Client: This site on the virulence factor EspC poses a problem of charge: an arginine-rich helical stretch lies beside an acidic patch, with little hydrophobic surface between them. How can one minibinder suit both?

Target: MTSREIRIPLDEAVTVLQDLNEFVVSLDRLGSRMASGTADEHTVGTFVLDWDVARRLSRARRFISVALDAQLSEEENAEIDALCDEGRFYGDESER

Starting binder: SSAKYSEKDIELARQFRRLVGGSGRREAIEAFLKAFAVSDNFDEFYAEAQRRNPVFQSPELRDVLRRLFERLFLNYTYSQVRRLLEQ

A model of the two together, with the target as the first chain:
Amino acid sequence: MTSREIRIPLDEAVTVLQDLNEFVVSLDRLGSRMASGTADEHTVGTFVLDWDVARRLSRARRFISVALDAQLSEEENAEIDALCDEGRFYGDESER
Amino acid sequence: SSAKYSEKDIELARQFRRLVGGSGRREAIEAFLKAFAVSDNFDEFYAEAQRRNPVFQSPELRDVLRRLFERLFLNYTYSQVRRLLEQ
């Protein structure tokens, strides 16, 4: 609602953009190959592991989260974390 | 605010706080968090944590630190990590 802004170092923002661009383009290509029958779920699982997707996304989240923690109040960060906890997480019934 | 921490992660944080001791605990948590904020894997984290606080050179802490780093790196935002350790 308010136009609040936080700062993230340019080199970190570029790293996140590069990772996201690679993942989005690759996942779109994988989806097209699955639709045409030339890839399957095993192919997607291999991509996630070989492209180190979880670690690279965790780094991206950290760049944002460290900036938020440093620049926003404790109450503001708690609100944002509560919003993040509303997500749909795989395996939610027994994990986290 | 109530973060949904797993029981495993709560117990690892308790174990960490117990092993670093009472009188240096605040400094150990601070060193953990500063190292955590700049690390992409355990080896980077462990080296940086040891540089910041000699308590992390204790071999007894290594396994707890590895488990904490690997769990926390993937499961939580930075402020959630900070709150968990500062409990």

Consultant: Each trial mutates the binder and is compared with the parent, the best design so far. All structures and binding effects here are computed, not measured.

Client: Trial 1 makes Y5D, A37I and Y78V. Tyr5 has no steady contact, Ala37's backbone hydrogen-bonds to target Arg62, and Tyr78 lies against target Ser65, Val66 and Asp69. True or false: these mutations would favor binding.

Consultant: False; they are predicted to disfavor it. No reliable pose emerges, leaving the cause unclear.

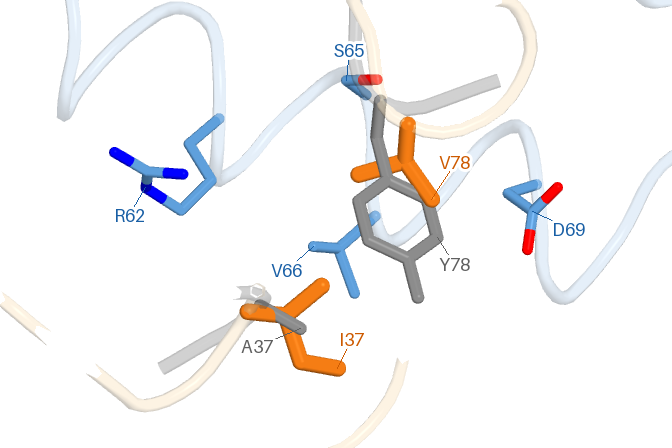
Y78V and A37I by target Arg62, Ser65, Val66 and Asp69, with old side chains gray, new ones orange and target residues blue. Dashes in these pictures mark polar contacts in a single prediction; the text goes by what most predictions agree on, which may be fewer bonds.

Client: Trial 2 makes A37E, S39D and Y78F. Ser39's backbone also bonds to target Arg62. Is complex formation favored or disfavored?

Consultant: Favored, by prediction, so this becomes the parent. Glu37 rests on target Val66, Asp39 and Phe78 keep their predecessors' contacts, and binder Phe36 and Phe73 gain contacts with target Arg62. The tyrosine hydroxyl seems dispensable, but no mutation earns sole credit.

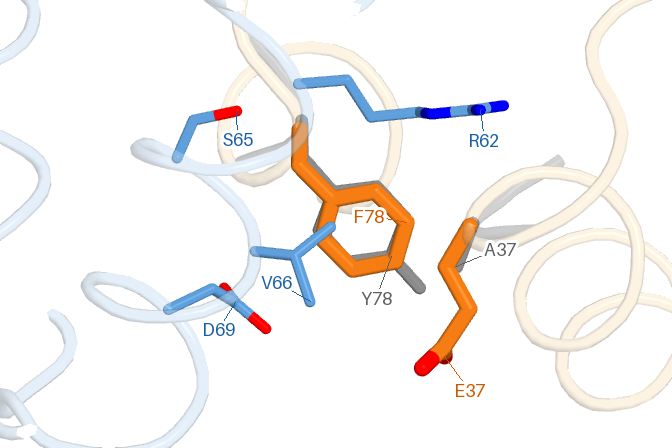
Y78F and A37E near target Arg62, Ser65, Val66 and Asp69.

Client: Trial 3 makes E37A, Q50R and S79Y. Glu37 touches target Val66, Gln50 has no steady partner, and Ser79 meets target Asp69, Asn77 and Asp81. Is binding impaired?

Consultant: Not at all; predicted binding is enhanced, and all three carry forward. Ala37 still touches target Val66. Tyr79 hydrogen-bonds to target Glu74 and covers target Asn77, Ala78 and Asp81, a broader footprint that may help.

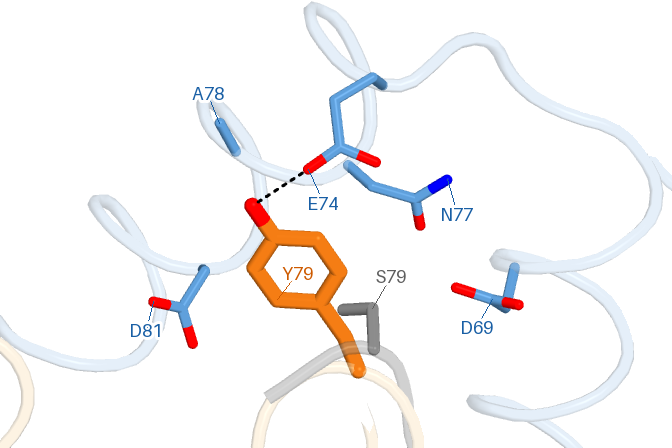
S79Y among target Glu74, Asn77, Ala78 and Asp81.

Client: Trial 4 makes F36Y, A37Y and D40K. Phe36 bonds to target Arg62, Ala37 touches target Val66, and Asp40 forms salt bridges with target Arg59 and Arg62. Are they tolerated without loss of affinity?

Consultant: No, much predicted affinity is lost, with no dependable pose. Lysine beside those arginines plausibly brings repulsion.

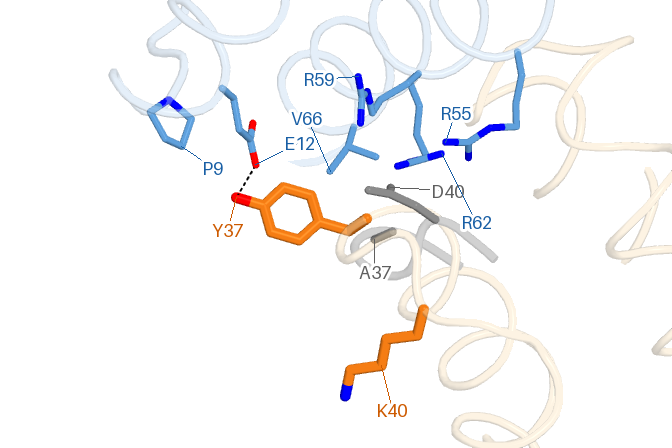
A37Y and D40K near target Arg55, Arg59, Arg62 and Val66.

Client: Trial 5 makes L72G, F73A and Y79S. Leu72 lacks steady contacts, Phe73 lies against target Arg55, Ser58, Arg59 and Arg62, and Tyr79 covers the acidic patch. Is the binder rendered less effective?

Consultant: Yes, far less in the prediction, and its placement is uncertain. Losing two rings probably removes packing, and glycine may loosen the helix.

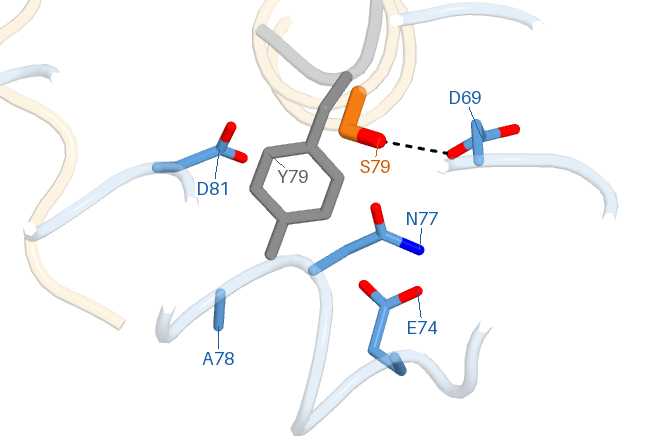
Y79S by target Glu74, Asn77, Ala78 and Asp81.

Client: Trial 6 makes A3R, F73Q and Q80E. Ala3 has no steady partner, Phe73 sits among the target arginines, and Gln80 hydrogen-bonds to target Asp81. True or false: this would favor binding.

Consultant: False; modelled binding weakens. Gln73 makes backbone bonds but lacks the ring's packing, while Glu80 approaches like charges, target Asp81 and Asp85. Either could hurt.

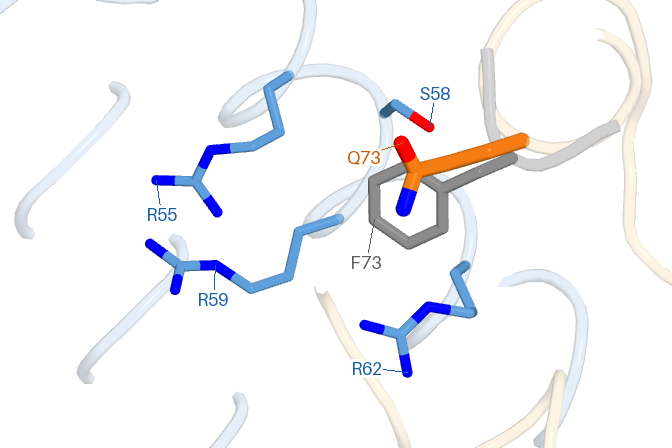
F73Q among target Arg55, Ser58, Arg59 and Arg62.

Client: Trial 7 makes V38F, L74H and R82K. Val38 grazes target Arg62, Leu74 rests on target Ala54 and Arg55, and Arg82 bridges target Asp69 and Glu74. Is the complex favored or disfavored?

Consultant: Disfavored, as computed. His74 keeps only a backbone bond to target Arg61, and Lys82 pairs only with target Asp69. Lost packing and a lost salt bridge may both contribute.

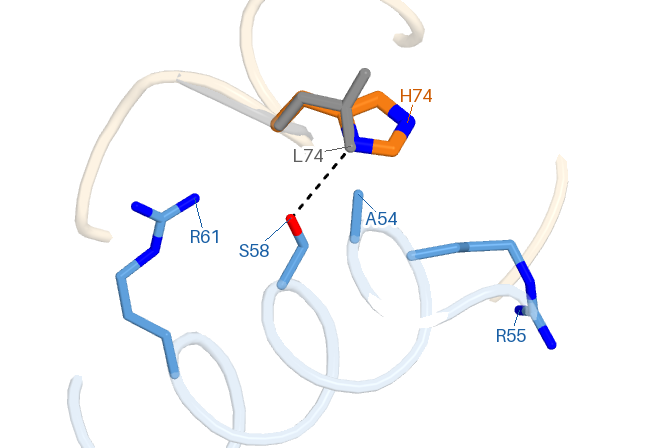
L74H beside target Ala54, Arg55, Ser58 and Arg61.

Client: Trial 8 makes L74Y, F78I and Y79M, replacing residues that rest on target Ala54, Val66 and Ala78, respectively. Is binding impaired?

Consultant: Yes, severely, the prediction says. Tyr74 and Ile78 still touch the target, but Met79 shifts toward target Leu68 and lacks the hydrogen bond to target Glu74. Binder Asp39 and Asp40 lose backbone bonds, suggesting a disturbed fit.

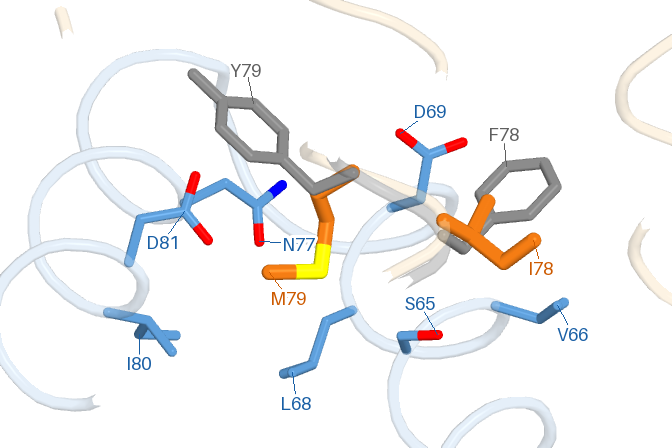
Y79M and F78I near target Val66, Leu68, Asp69 and Asn77.

Client: Trial 9 makes A37R, V38F and D40P, where Ala37 meets target Val66, Val38 skims target Arg62, and Asp40 holds two salt bridges. Are they tolerated?

Consultant: No, predicted affinity falls sharply. Arg37 finds no steady partner and Pro40 merely brushes target Arg55. The missing bridges probably matter.

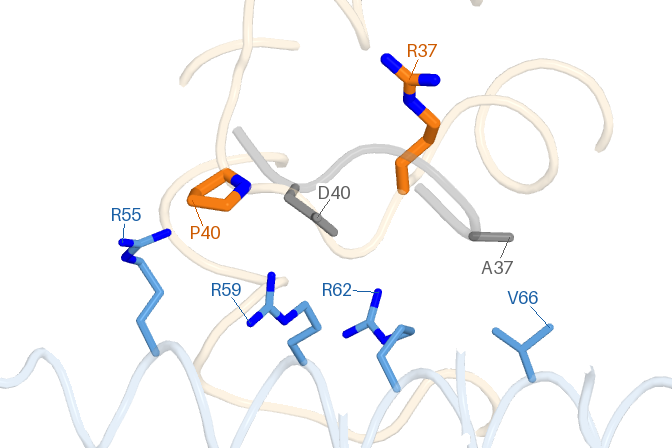
D40P and A37R by target Arg55, Arg59, Arg62 and Val66.

Client: Trial 10 makes D40E, T77K and F78Q. Asp40 pairs with target arginines, Thr77 touches target Arg61, and Phe78 covers target Val66. Is the binder less effective?

Consultant: Yes, it is expected to be far less effective. Without a trustworthy pose, lost hydrophobic packing is only a guess.

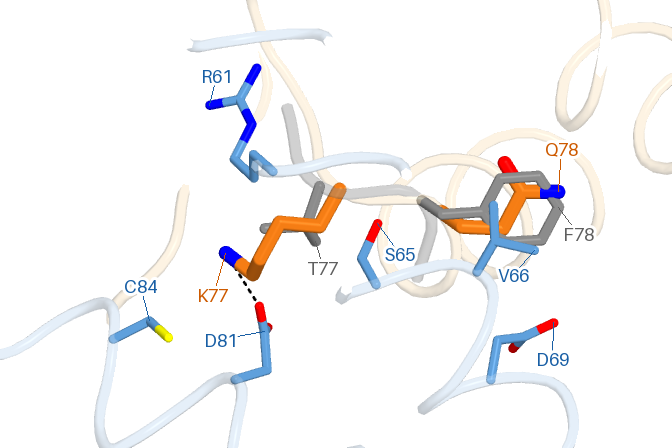
F78Q and T77K near target Arg61, Ser65, Val66 and Asp69.

Client: Trial 11 makes K34E, S58L and R66E, at binder positions without steady target contacts. True or false: this would favor binding.

Consultant: True, by prediction, and this becomes the parent. The new residues make no steady contacts either, but binder Glu70 gains a salt bridge to target Arg55. Reduced positive charge may suit the arginine-rich stretch.

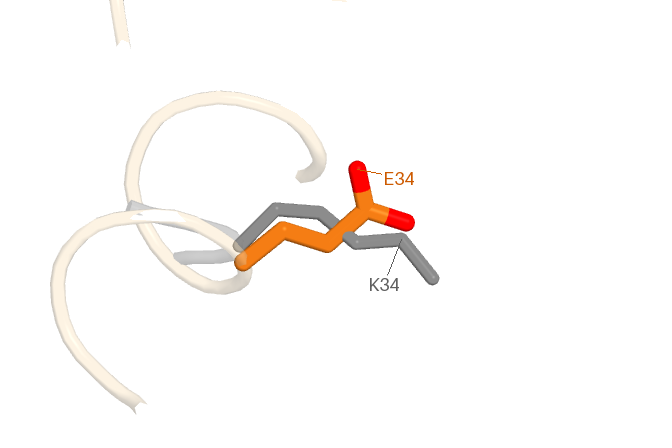
K34E, with no target residue close enough to draw.

Client: Trial 12 makes F36I, L74A and Y76F. Phe36 meets target Arg62, Leu74 touches target Ala54 and Arg55, and Tyr76 grazes target Arg61. Is complex formation favored or disfavored?

Consultant: Strongly disfavored, as modelled. Ile36 hardly reaches target Arg62 and Ala74 retains only its backbone bond, so smaller side chains may leave gaps.

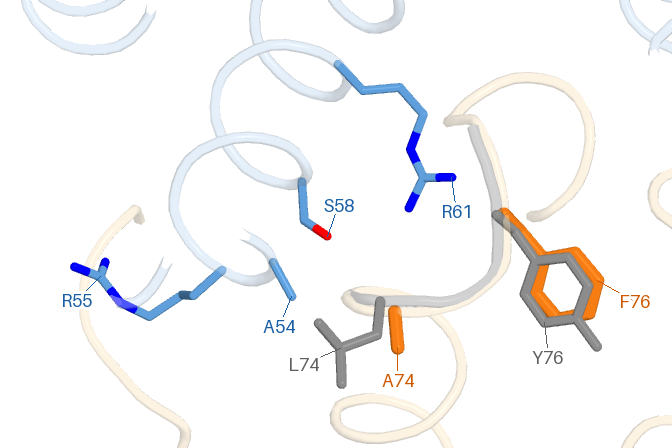
L74A and Y76F beside target Ala54, Arg55, Ser58 and Arg61.

Client: Trial 13 makes V38Y, Y76E and F78L. Val38 and Tyr76 only skim the target, whereas Phe78 covers target Val66. Is binding impaired?

Consultant: Yes, predicted binding is greatly impaired, with no settled pose. Leucine may replace the ring poorly, though its effect isn't isolated.

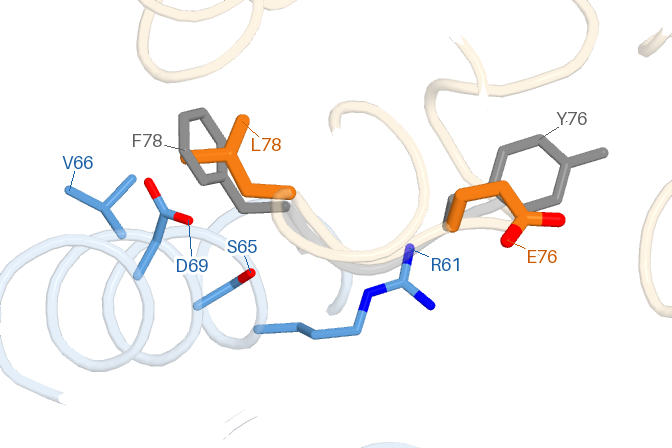
F78L and Y76E near target Arg61, Ser65, Val66 and Asp69.

Client: Trial 14 makes F73W, F78W and R82G, replacing the rings on the target's arginines and Val66, and the bridge to its Asp69 and Glu74. Is the binder less effective?

Consultant: Yes, far less, as computed. Trp73 no longer lies against target Ser58 or Arg59, Trp78 reaches target Arg62, and Gly82 loses both salt bridges. Excess bulk and lost charge could each contribute.

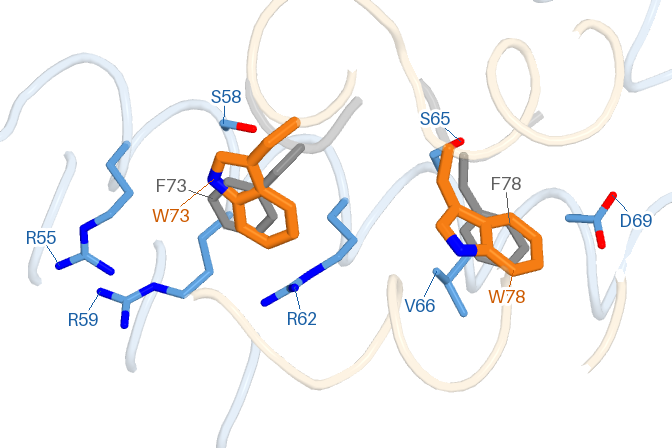
F73W and F78W along target Arg55, Arg59, Arg62 and Val66.

Client: Trial 15 makes A37I, T77L and F78N. Ala37 and Phe78 share target Val66, and Thr77 touches target Arg61. Are they tolerated without loss of affinity?

Consultant: No, expected affinity drops steeply, and no pose is convincing. Polar asparagine probably covers that valine poorly.

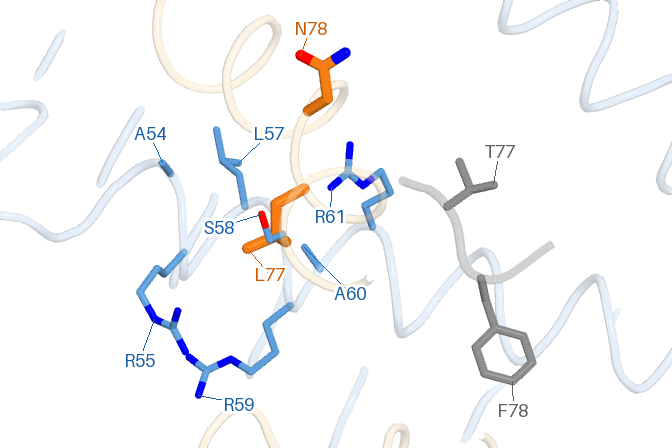
F78N and T77L laid onto the parent's pose, with target Ser58 and Arg61.

Client: Trial 16 makes E70D, F73Y and F78V. Glu70 pairs with target Arg55, Phe73 sits among the arginines, and Phe78 covers target Val66. True or false: this would favor binding.

Consultant: False; it is predicted to disfavor binding strongly. No reliable pose shows why.

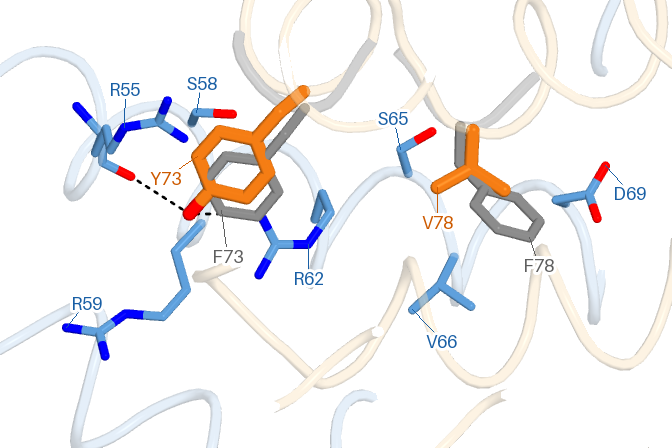
F73Y and F78V along target Arg55, Arg59, Arg62 and Val66.

Client: Trial 17 makes A37L, D40I and R83E. Ala37 touches target Val66, Asp40 bridges target Arg59 and Arg62, and Arg83 pairs with target Glu74. Is the complex favored or disfavored?

Consultant: Heavily disfavored, by prediction. Leu37 and Ile40 preserve packing, but those salt bridges vanish and Glu83 sits near target Asp81. Poorer charge matching is the likely cause.

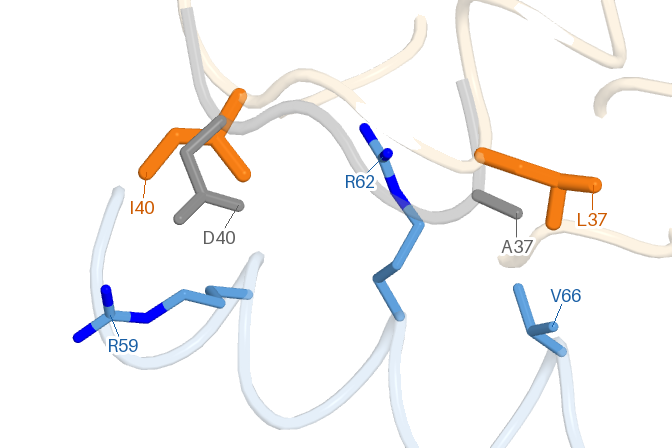
D40I and A37L by target Arg59, Arg62 and Val66.

Client: Trial 18 makes K4G, F36Q and N41T. Lys4 bridges target Asp81 and Asp85, Phe36 meets target Arg62, and Asn41 grazes target Arg55. Is binding impaired?

Consultant: Yes, modelled binding is much weaker. Gly4 and Thr41 lack steady contacts, and Gln36 only brushes target Arg62. Losses at both charged patches probably add up.

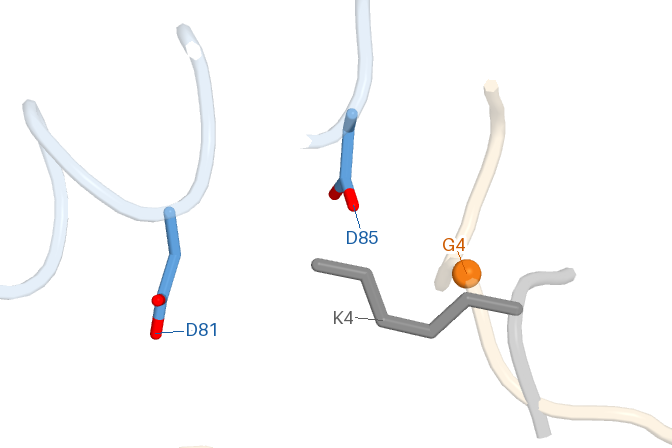
K4G near target Asp81 and Asp85.

Client: Which design is best overall?

Consultant: That of trial 11, which has a confidently modelled interface and is predicted to bind far better than the start. It carries K34E, S39D, Q50R, S58L, R66E, Y78F and S79Y.

Final binder: SSAKYSEKDIELARQFRRLVGGSGRREAIEAFLEAFAVDDNFDEFYAEARRRNPVFQLPELRDVLERLFERLFLNYTFYQVRRLLEQ

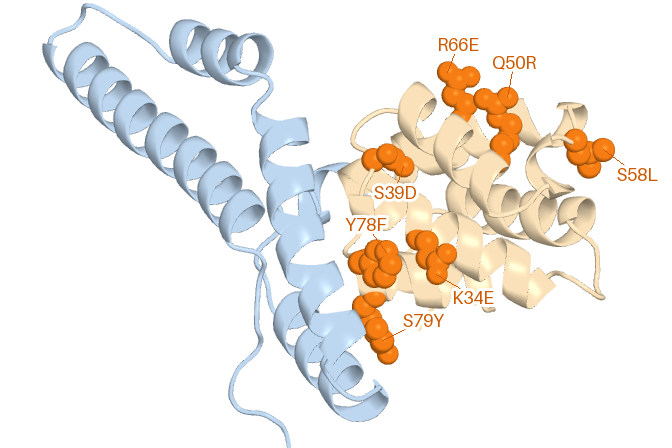
The final complex, target pale blue and binder pale orange, with side chains that differ from the start as orange spheres.

Client: What does this target want from a binder?

Consultant: The predictions favor opposite charges at each patch: binder Asp40 and Glu70 against the target's arginines, and binder Lys4, Arg82 and Arg83 against its acids. For packing, they favor binder Phe36 and Phe73 along the arginines, Leu74 on target Ala54, Phe78 and a small Ala37 on target Val66, and Tyr79 over the acidic patch. They argue against removing or reversing those charges, shrinking the large packing residues, or enlarging the phenylalanines. Because the mutations come in groups, each individual preference remains an inference.